Substitutions in a nanobody directed at a UVR domain-containing protein

The target was a UVR domain-containing protein from Eubacteriales.

Target sequence: MRAKEKEDIRKRISAINTARIASFSAGGLPVKNMDEEKGFAVGQIRVLHREMKEAIKKEDYEGAALIRNTIQVWAKKLGEN

Starting nanobody, numbered sequentially along the chain: QVQLVESGGGLVQPGGSLRLSCAASGFGFTILFMGWYRQAPGKQRELVARFYDNGSTDYADSVKGRFTISGDNAKNTVYLQMNSLKPEDTAVYYCNALIIDDSNGDRVYLYWGQGTQVTVSS

Backbone model:
Amino acid sequence: MRAKEKEDIRKRISAINTARIASFSAGGLPVKNMDEEKGFAVGQIRVLHREMKEAIKKEDYEGAALIRNTIQVWAKKLGEN
Amino acid sequence: QVQLVESGGGLVQPGGSLRLSCAASGFGFTILFMGWYRQAPGKQRELVARFYDNGSTDYADSVKGRFTISGDNAKNTVYLQMNSLKPEDTAVYYCNALIIDDSNGDRVYLYWGQGTQVTVSS
């Protein structure tokens, strides 16, 4: 992957996830884009979540379950450390 | 808004058991995982167990075989059954949850509970 292409991907993901949500009550905190890998994971989760909702609308429950498993792989990266 | 409500902490003798509960209240969100972390005085917060919405789980090596995490996705609740408790398990236990807010552009949030004290002592 070229350096410019990699940087462009980083900027798009960062722009999606940069907004800090000021405090949510009861100890909730927004996920910040603390690094490139976590920012990319958030972007993937958001895209896959939309695809999963579309699969459910089409009653493709097997497809939705496969997408949910893929979301879990990305969600695990957000839970590391 | 999402709130995490923990319960079940307390004082127990070595070898005893406790069950922690954490419920996520609110609407318009999807939970990707819920889990438990703990922090003993002077130590870093560490993962204890995590329950994913597809039913898979993660455990810290130090608790495998003694602790069991389970979830009720219909109630947005996770449970941590802690058996064979040791003094080393003494800590504040925090629930957390990774969620997608379906009502707010599918934004992703990581929420933490307020913590519940677990003390294992004679």

All structures and outcomes below were computed rather than measured, and real binding may differ.

The first variant combined Phe33Leu in CDR1 with Ile100Val in CDR3 and was predicted to bind more weakly than the starting design. Phe33 had rested on target Ala75 and Gly79, and Ile100 on target Ile45 and His49. Shrinking both side chains may have loosened this packing, although the variant could not be placed reliably.

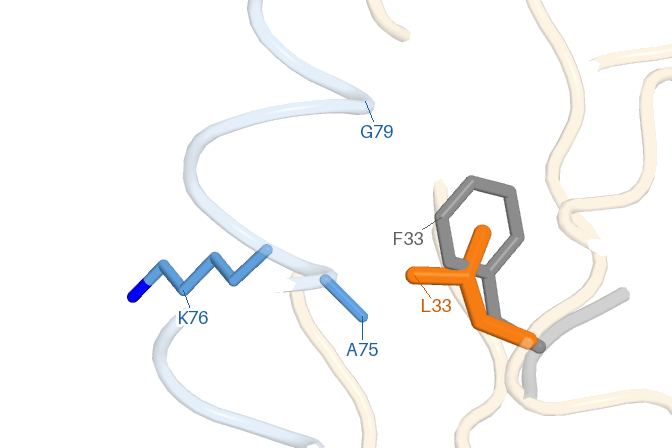
Phe33Leu beside target Ala75, Lys76 and Gly79, with the old side chain gray, the new one orange and target residues blue. Throughout, dashed lines are the polar contacts of just the one model drawn; the text counts only contacts that most of the models share.

Thr30His in CDR1 and Asn54Gln in CDR2 left predicted binding about the same. His30 lost the threonine's contact with target His49, while the longer Gln54 kept a hydrogen bond to target Asn69 and reached Arg68 in a shifted pose. Gains and losses may have balanced, and the starting design remained the parent sequence.

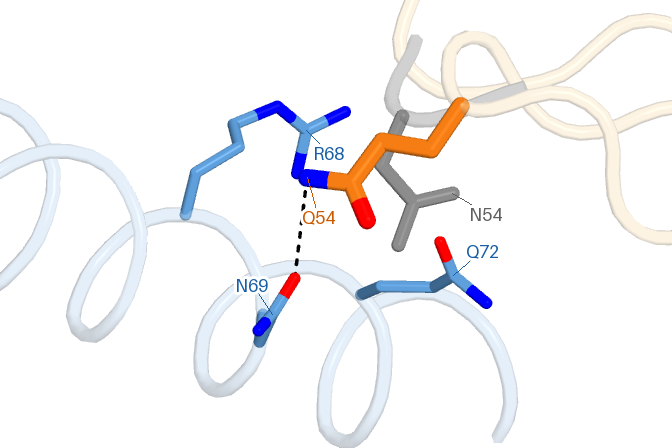
Asn54Gln with target Arg68, Asn69 and Gln72.

With Phe33Trp and the CDR2 substitution Asp53Asn, the modelled interaction became much stronger. Tryptophan preserved the packing on target Ala75 and Gly79 and added a hydrogen bond to the Ala75 backbone, which phenylalanine, lacking a ring NH, cannot donate. As the pose shifted, Asn53 stayed against target Arg68 but traded the salt bridge for a hydrogen bond to Gln72. Either change could have helped, and both entered the parent sequence.

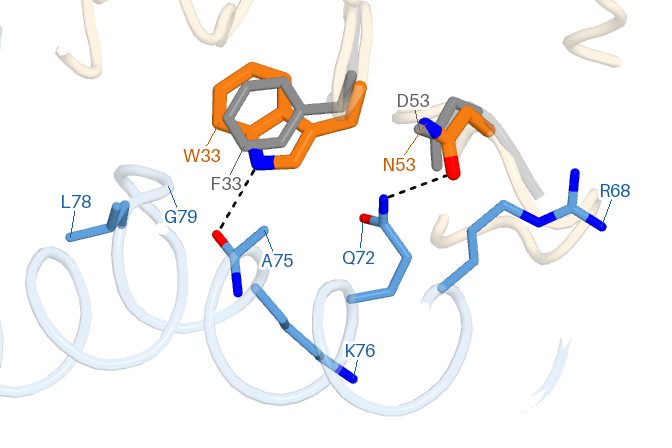
Phe33Trp and Asp53Asn with target Arg68, Gln72, Ala75 and Gly79.

A variant carrying Asn53Thr and, in CDR3, Asp102Asn scored far below the new parent sequence. No dependable pose emerged. The branched threonine may have missed the hydrogen bond to target Gln72, and neutralizing Asp102 may have weakened its bond to target His49.

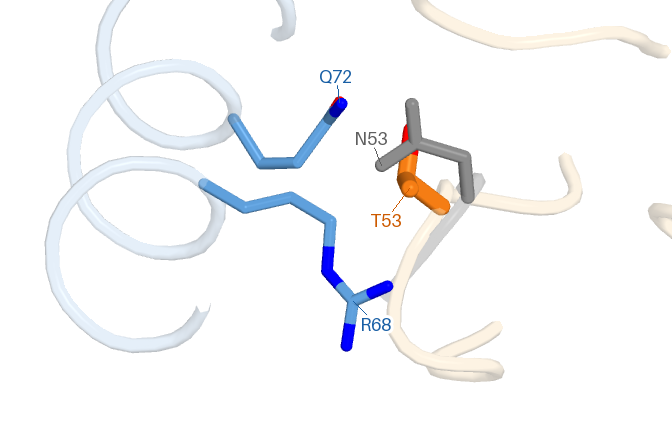
Asn53Thr overlaid on the parent pose, near target Arg68 and Gln72.

The CDR3 pair Asp106Leu and Arg107Ser was predicted to bind more tightly. Leu106 kept the backbone hydrogen bond to target Arg46 and the packing on His49, gave up a salt bridge to Lys53, and gained contact with target Arg50. Arginine's hydrocarbon stem can make a good surface for leucine. Arg107 had only grazed target Arg46, and serine made no lasting contact. Nearby, binder Tyr109 and Tyr111 gained packing along target residues 25 to 27. Both substitutions were carried forward.

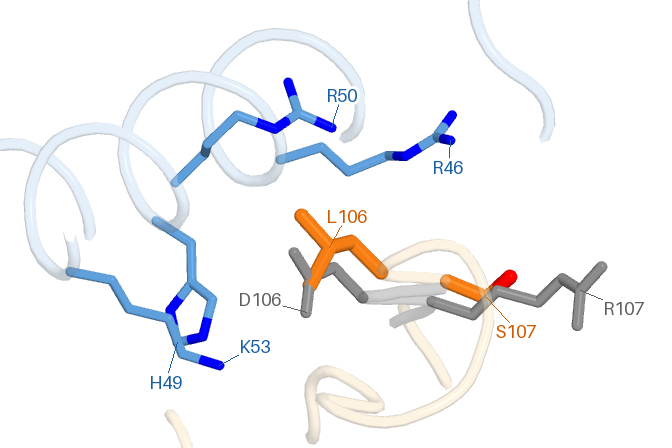
Asp106Leu and Arg107Ser with target Arg46, His49, Arg50 and Lys53.

Predicted binding was much weaker when the reversion Trp33Phe accompanied Asn54Asp. The pose was uncertain, but both changes removed side-chain hydrogen bond donors: Trp33 had bonded to the backbone of target Ala75, and Asn54 to target Asn69.

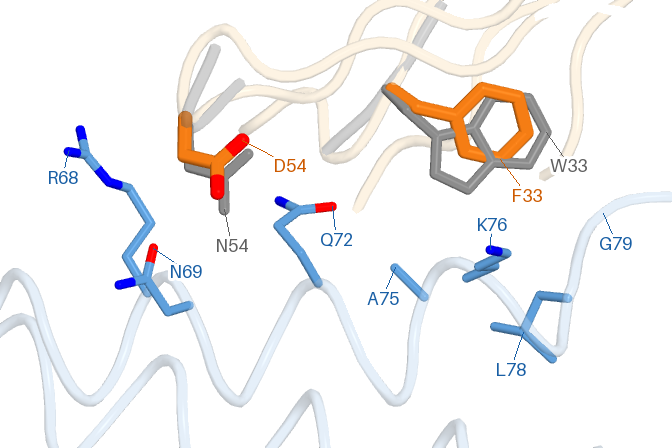
Trp33Phe and Asn54Asp overlaid on the parent pose, near target Asn69, Gln72 and Ala75.

Leu98Ser and Tyr111Gln, both in CDR3, scored far below the parent sequence. Leu98 had lain against target Ala75 and Leu78, and Tyr111 against target Gly27. Smaller, more polar side chains probably covered these surfaces poorly, though no reliable arrangement was found.

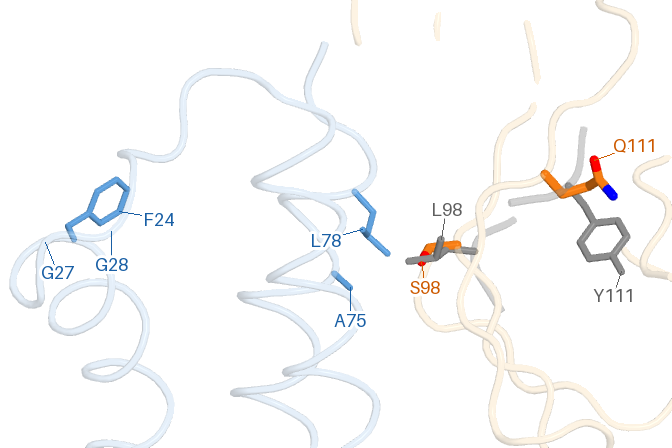
Leu98Ser and Tyr111Gln with target Gly27, Ala75 and Leu78.

Combining Asp58Gly in CDR2 with Leu98Tyr made the modelled interaction much weaker. Glycine could not supply Asp58's salt bridge to target Lys76, and tyrosine may have fitted poorly beside target Ala75 and Leu78. The complex was too uncertain to show new contacts.

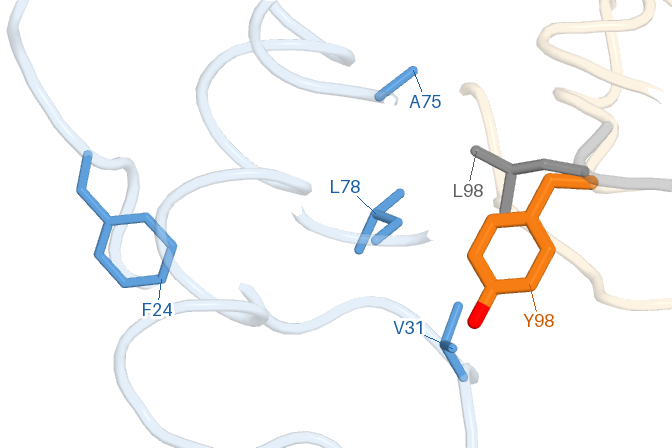
Leu98Tyr with target Phe24, Val31, Ala75 and Leu78.

The variant with Trp33Leu and Leu98Phe was predicted to bind far more weakly. Leu33 lost the hydrogen bond to target Ala75 and only brushed that surface, while Phe98 contacted target Val31 and Leu78 but no longer Ala75. In the shifted pose, binder Leu32 also left target Gln72 and Ala75. Hydrophobicity alone seemed insufficient here without a matching shape.

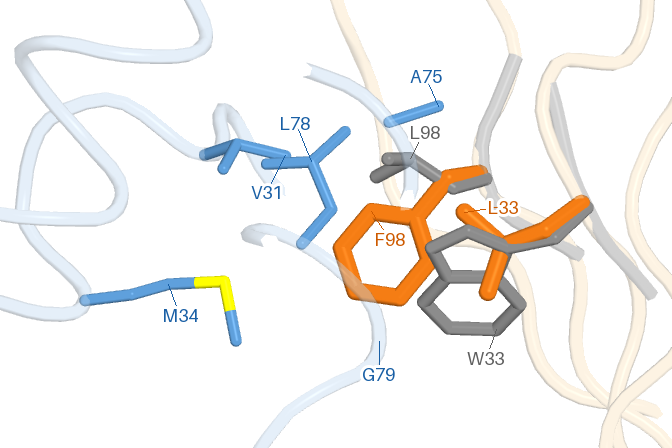
Trp33Leu and Leu98Phe near target Val31, Ala75 and Leu78, with the parent overlaid on the new pose.

For Arg50Lys in CDR2 together with Tyr111Phe, predicted binding was much weaker. Binder Arg50 had hydrogen bonded to the backbone of target Glu80, whereas the shorter lysine made only glancing contacts, and the pose moved. Phe111 still lay against target Gly27, which points toward the lost arginine without excluding a role for the tyrosine hydroxyl.

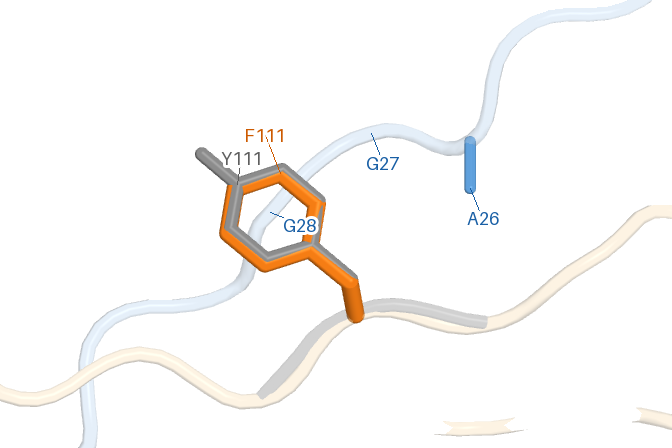
Tyr111Phe near target Ala26, Gly27 and Gly28, with the parent overlaid on the new pose.

Leu32Gln in CDR1, paired with Asp102Glu, greatly weakened the modelled interaction. Gln32 hydrogen bonded to target Gln72 but lost leucine's packing on Ile45 and Ala75, and the pose changed. Glu102 kept the aspartate's bonds to target His49 and Lys53, so the loss of nonpolar contact at position 32 was the likelier cause.

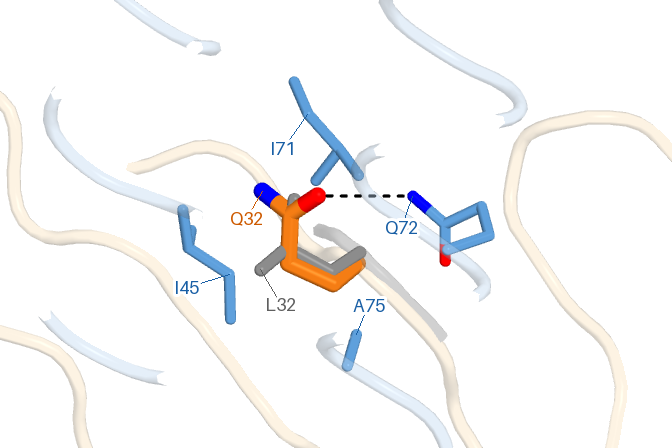
Leu32Gln with target Ile45, Ile71, Gln72 and Ala75.

A variant bearing Tyr52Arg in CDR2 and Tyr111Ala scored far below the parent sequence. It could not be positioned with confidence. Tyr52 had packed along target Gln72 and Lys76, where arginine would bring like charges together, and alanine lacked the ring that had covered target Gly27.

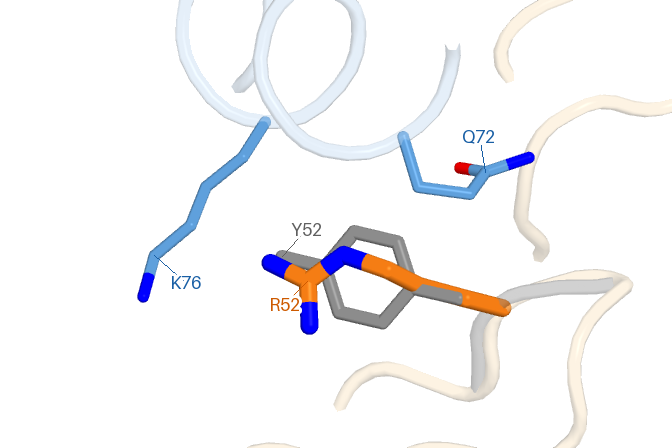
Tyr52Arg overlaid on the parent pose, near target Gln72 and Lys76.

Predicted binding was weaker with Asn53Asp and Leu106Glu. Asp53 kept the asparagine's contacts with target Arg68 and Gln72. Glu106 lost the packing on target Arg50 and formed no salt bridge in return, consistent with a preference for a nonpolar residue. Framework Arg45 of the binder also lost its salt bridge to target Glu80.

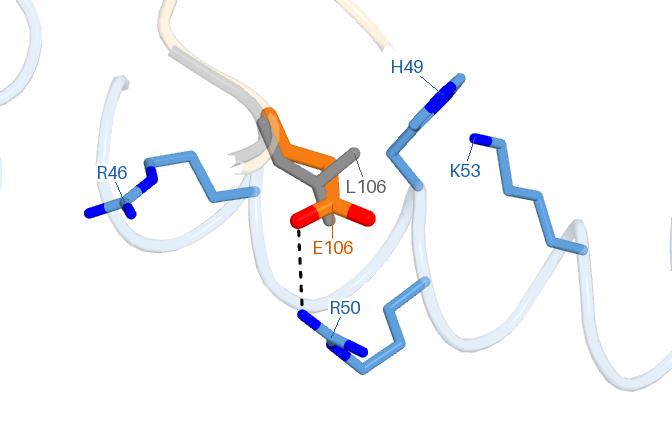
Leu106Glu with target Arg46, His49, Arg50 and Lys53.

When Arg50Ser was combined with Tyr52Arg, the modelled interaction got weaker. Ser50 no longer reached target Glu80, and Arg52 touched target Gln72 but not Lys76. Binder Tyr37 and Arg45 lost their bonds to Glu80, as did Asp58 to Lys76. The decline was milder than for Tyr52Arg with Tyr111Ala, suggesting that the alanine had contributed there.

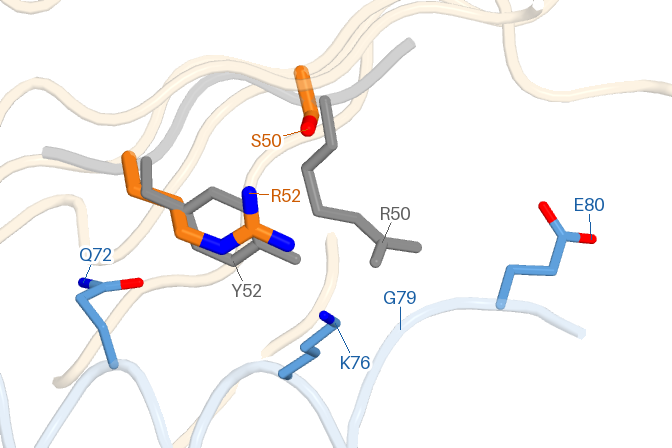
Tyr52Arg and Arg50Ser with target Gln72, Lys76, Gly79 and Glu80.

Trp33Tyr with the reversion Leu106Asp was predicted to bind much more weakly. Tyr33 covered target Ala75 and Gly79 without tryptophan's hydrogen bond, and binder Leu32 and Tyr37 lost contact with target Ala75 and Glu80, respectively. Asp106 regained the salt bridge to target Lys53 but gave up packing on Arg50, and the restored charge pair apparently did not offset these losses.

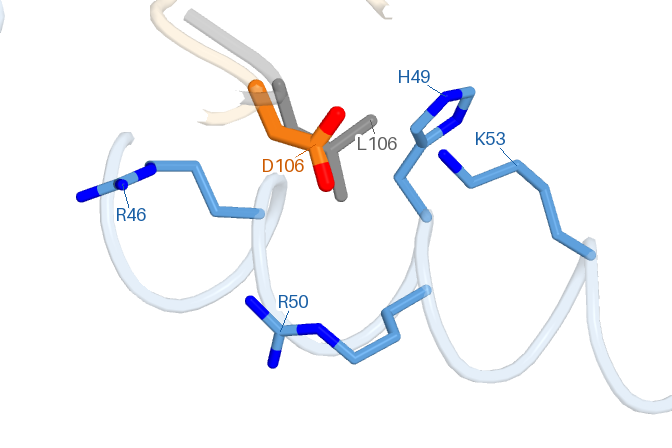
Leu106Asp with target Arg46, His49, Arg50 and Lys53.

The CDR3 substitutions Leu98Met and Leu110Val scored far below the parent sequence. Local contacts did not explain this: Met98 still met target Ala75 and Leu78, and Val110 gained a backbone hydrogen bond with target Leu29. The cost may have come from a shift in pose that separated binder Tyr37 and Arg45 from target Glu80.

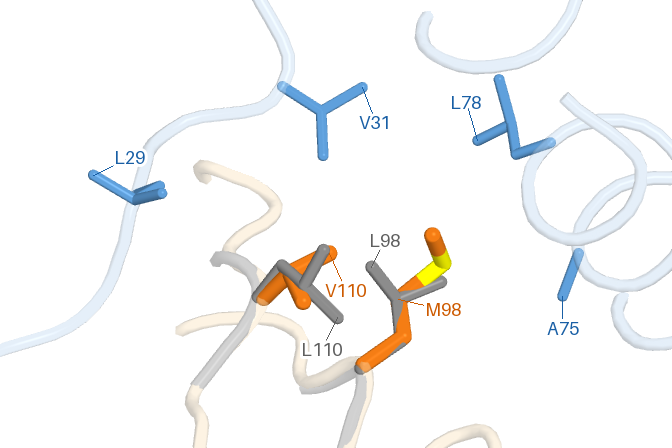
Leu98Met and Leu110Val near target Leu29, Ala75 and Leu78, with the parent overlaid on the new pose.

With Trp33Tyr and Leu106Gly, predicted binding was far weaker. Tyr33 retained only packing on target Ala75, and Gly106 only the backbone hydrogen bond to target Arg46. Binder Leu32 and Tyr37 lost the same contacts as in the other Tyr33 variant, suggesting that tryptophan helped to seat these residues.

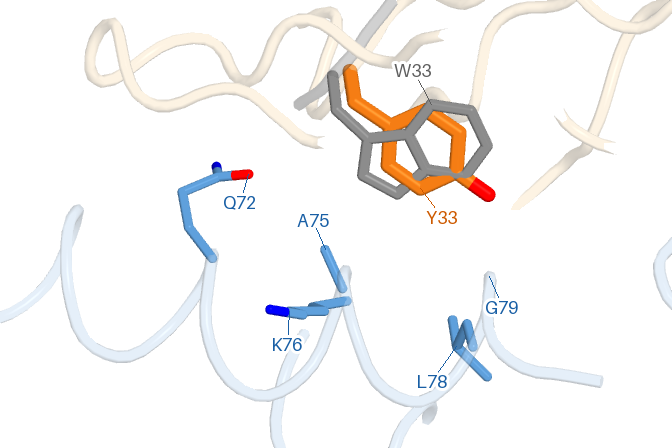
Trp33Tyr with target Gln72, Ala75, Leu78 and Gly79.

Gly105Asp and Leu110Ile in CDR3 left the modelled interaction essentially unchanged. Asp105 preserved the backbone hydrogen bond to target Arg46. Ile110 gained a backbone bond with target Leu29 and packing on Val31, while binder Tyr109 left target Ser25 and Ala26. The new contacts brought no net benefit, and the parent sequence was retained.

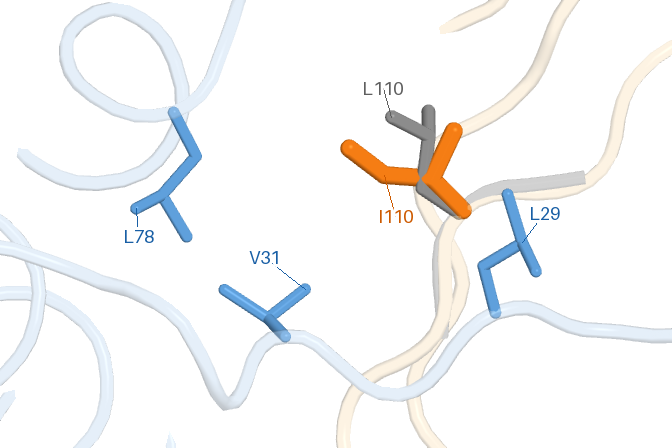
Leu110Ile near target Leu29, Val31 and Leu78, with the parent overlaid on the new pose.

The variant with Ile31Val in CDR1 and Leu110Ser was predicted to bind more tightly. Neither residue at position 31 touched the target consistently, Ser110 lost leucine's faint contacts with target Ala26, Gly27 and Leu29, and binder Tyr109 left target Ser25 and Ala26. The contacts did not account for the gain. Both substitutions were kept.

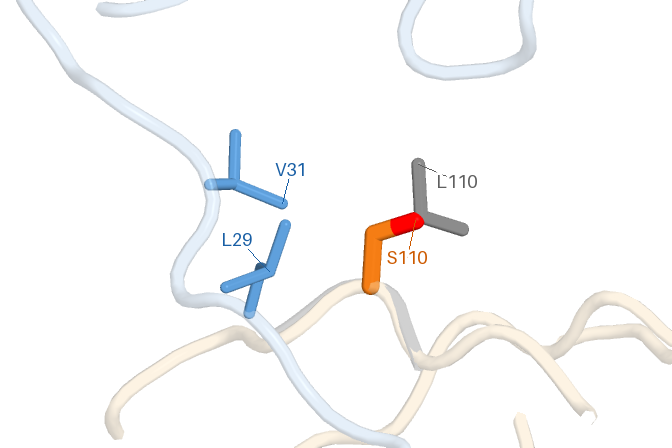
Leu110Ser near target Leu29 and Val31, with the parent overlaid on the new pose.

This variant was the best overall, with predicted binding far stronger than at the start. It carried Ile31Val, Phe33Trp, Asp53Asn, Asp106Leu, Arg107Ser and Leu110Ser.

Final sequence: QVQLVESGGGLVQPGGSLRLSCAASGFGFTVLWMGWYRQAPGKQRELVARFYNNGSTDYADSVKGRFTISGDNAKNTVYLQMNSLKPEDTAVYYCNALIIDDSNGLSVYSYWGQGTQVTVSS

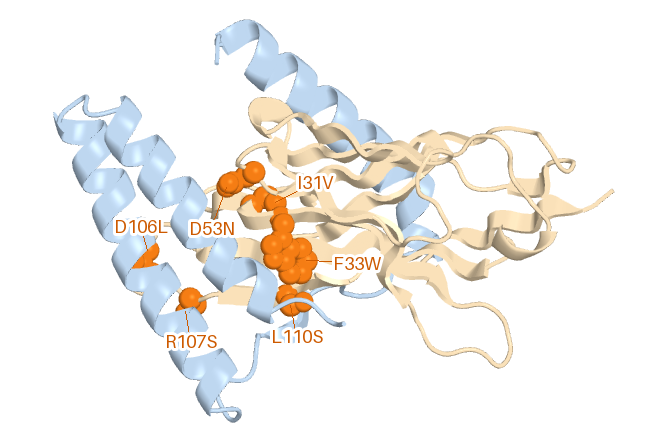
The final complex, with the target pale blue, the binder pale orange and side chains that differ from the start as orange spheres.

Because substitutions came in pairs, the preferences at single positions remain inferences. The predictions favored close nonpolar packing around target Ala75, Leu78 and Gly79, supplied by leucines at binder positions 32 and 98 and by a tryptophan at 33 that also donated a hydrogen bond. In CDR2 they favored Tyr52 along target Gln72 and Lys76, neutral amides at 53 and 54 facing target Arg68, Asn69 and Gln72, and Asp58 paired with Lys76. Binder Tyr37 and Arg45 held target Glu80. Along the target helix from Arg46 to Lys53, the preferred binder residues were Ile100, Asp102 and a nonpolar Leu106, while serine sufficed at 107 and 110.

The predictions argued against replacing binder Trp33 or Leu98, even with similar residues, making position 32 polar, placing an acid or glycine at 106, or giving up binder Arg50, Tyr52 or Tyr111. Although the target presented many positive charges, adding acidic residues never accompanied stronger predicted binding.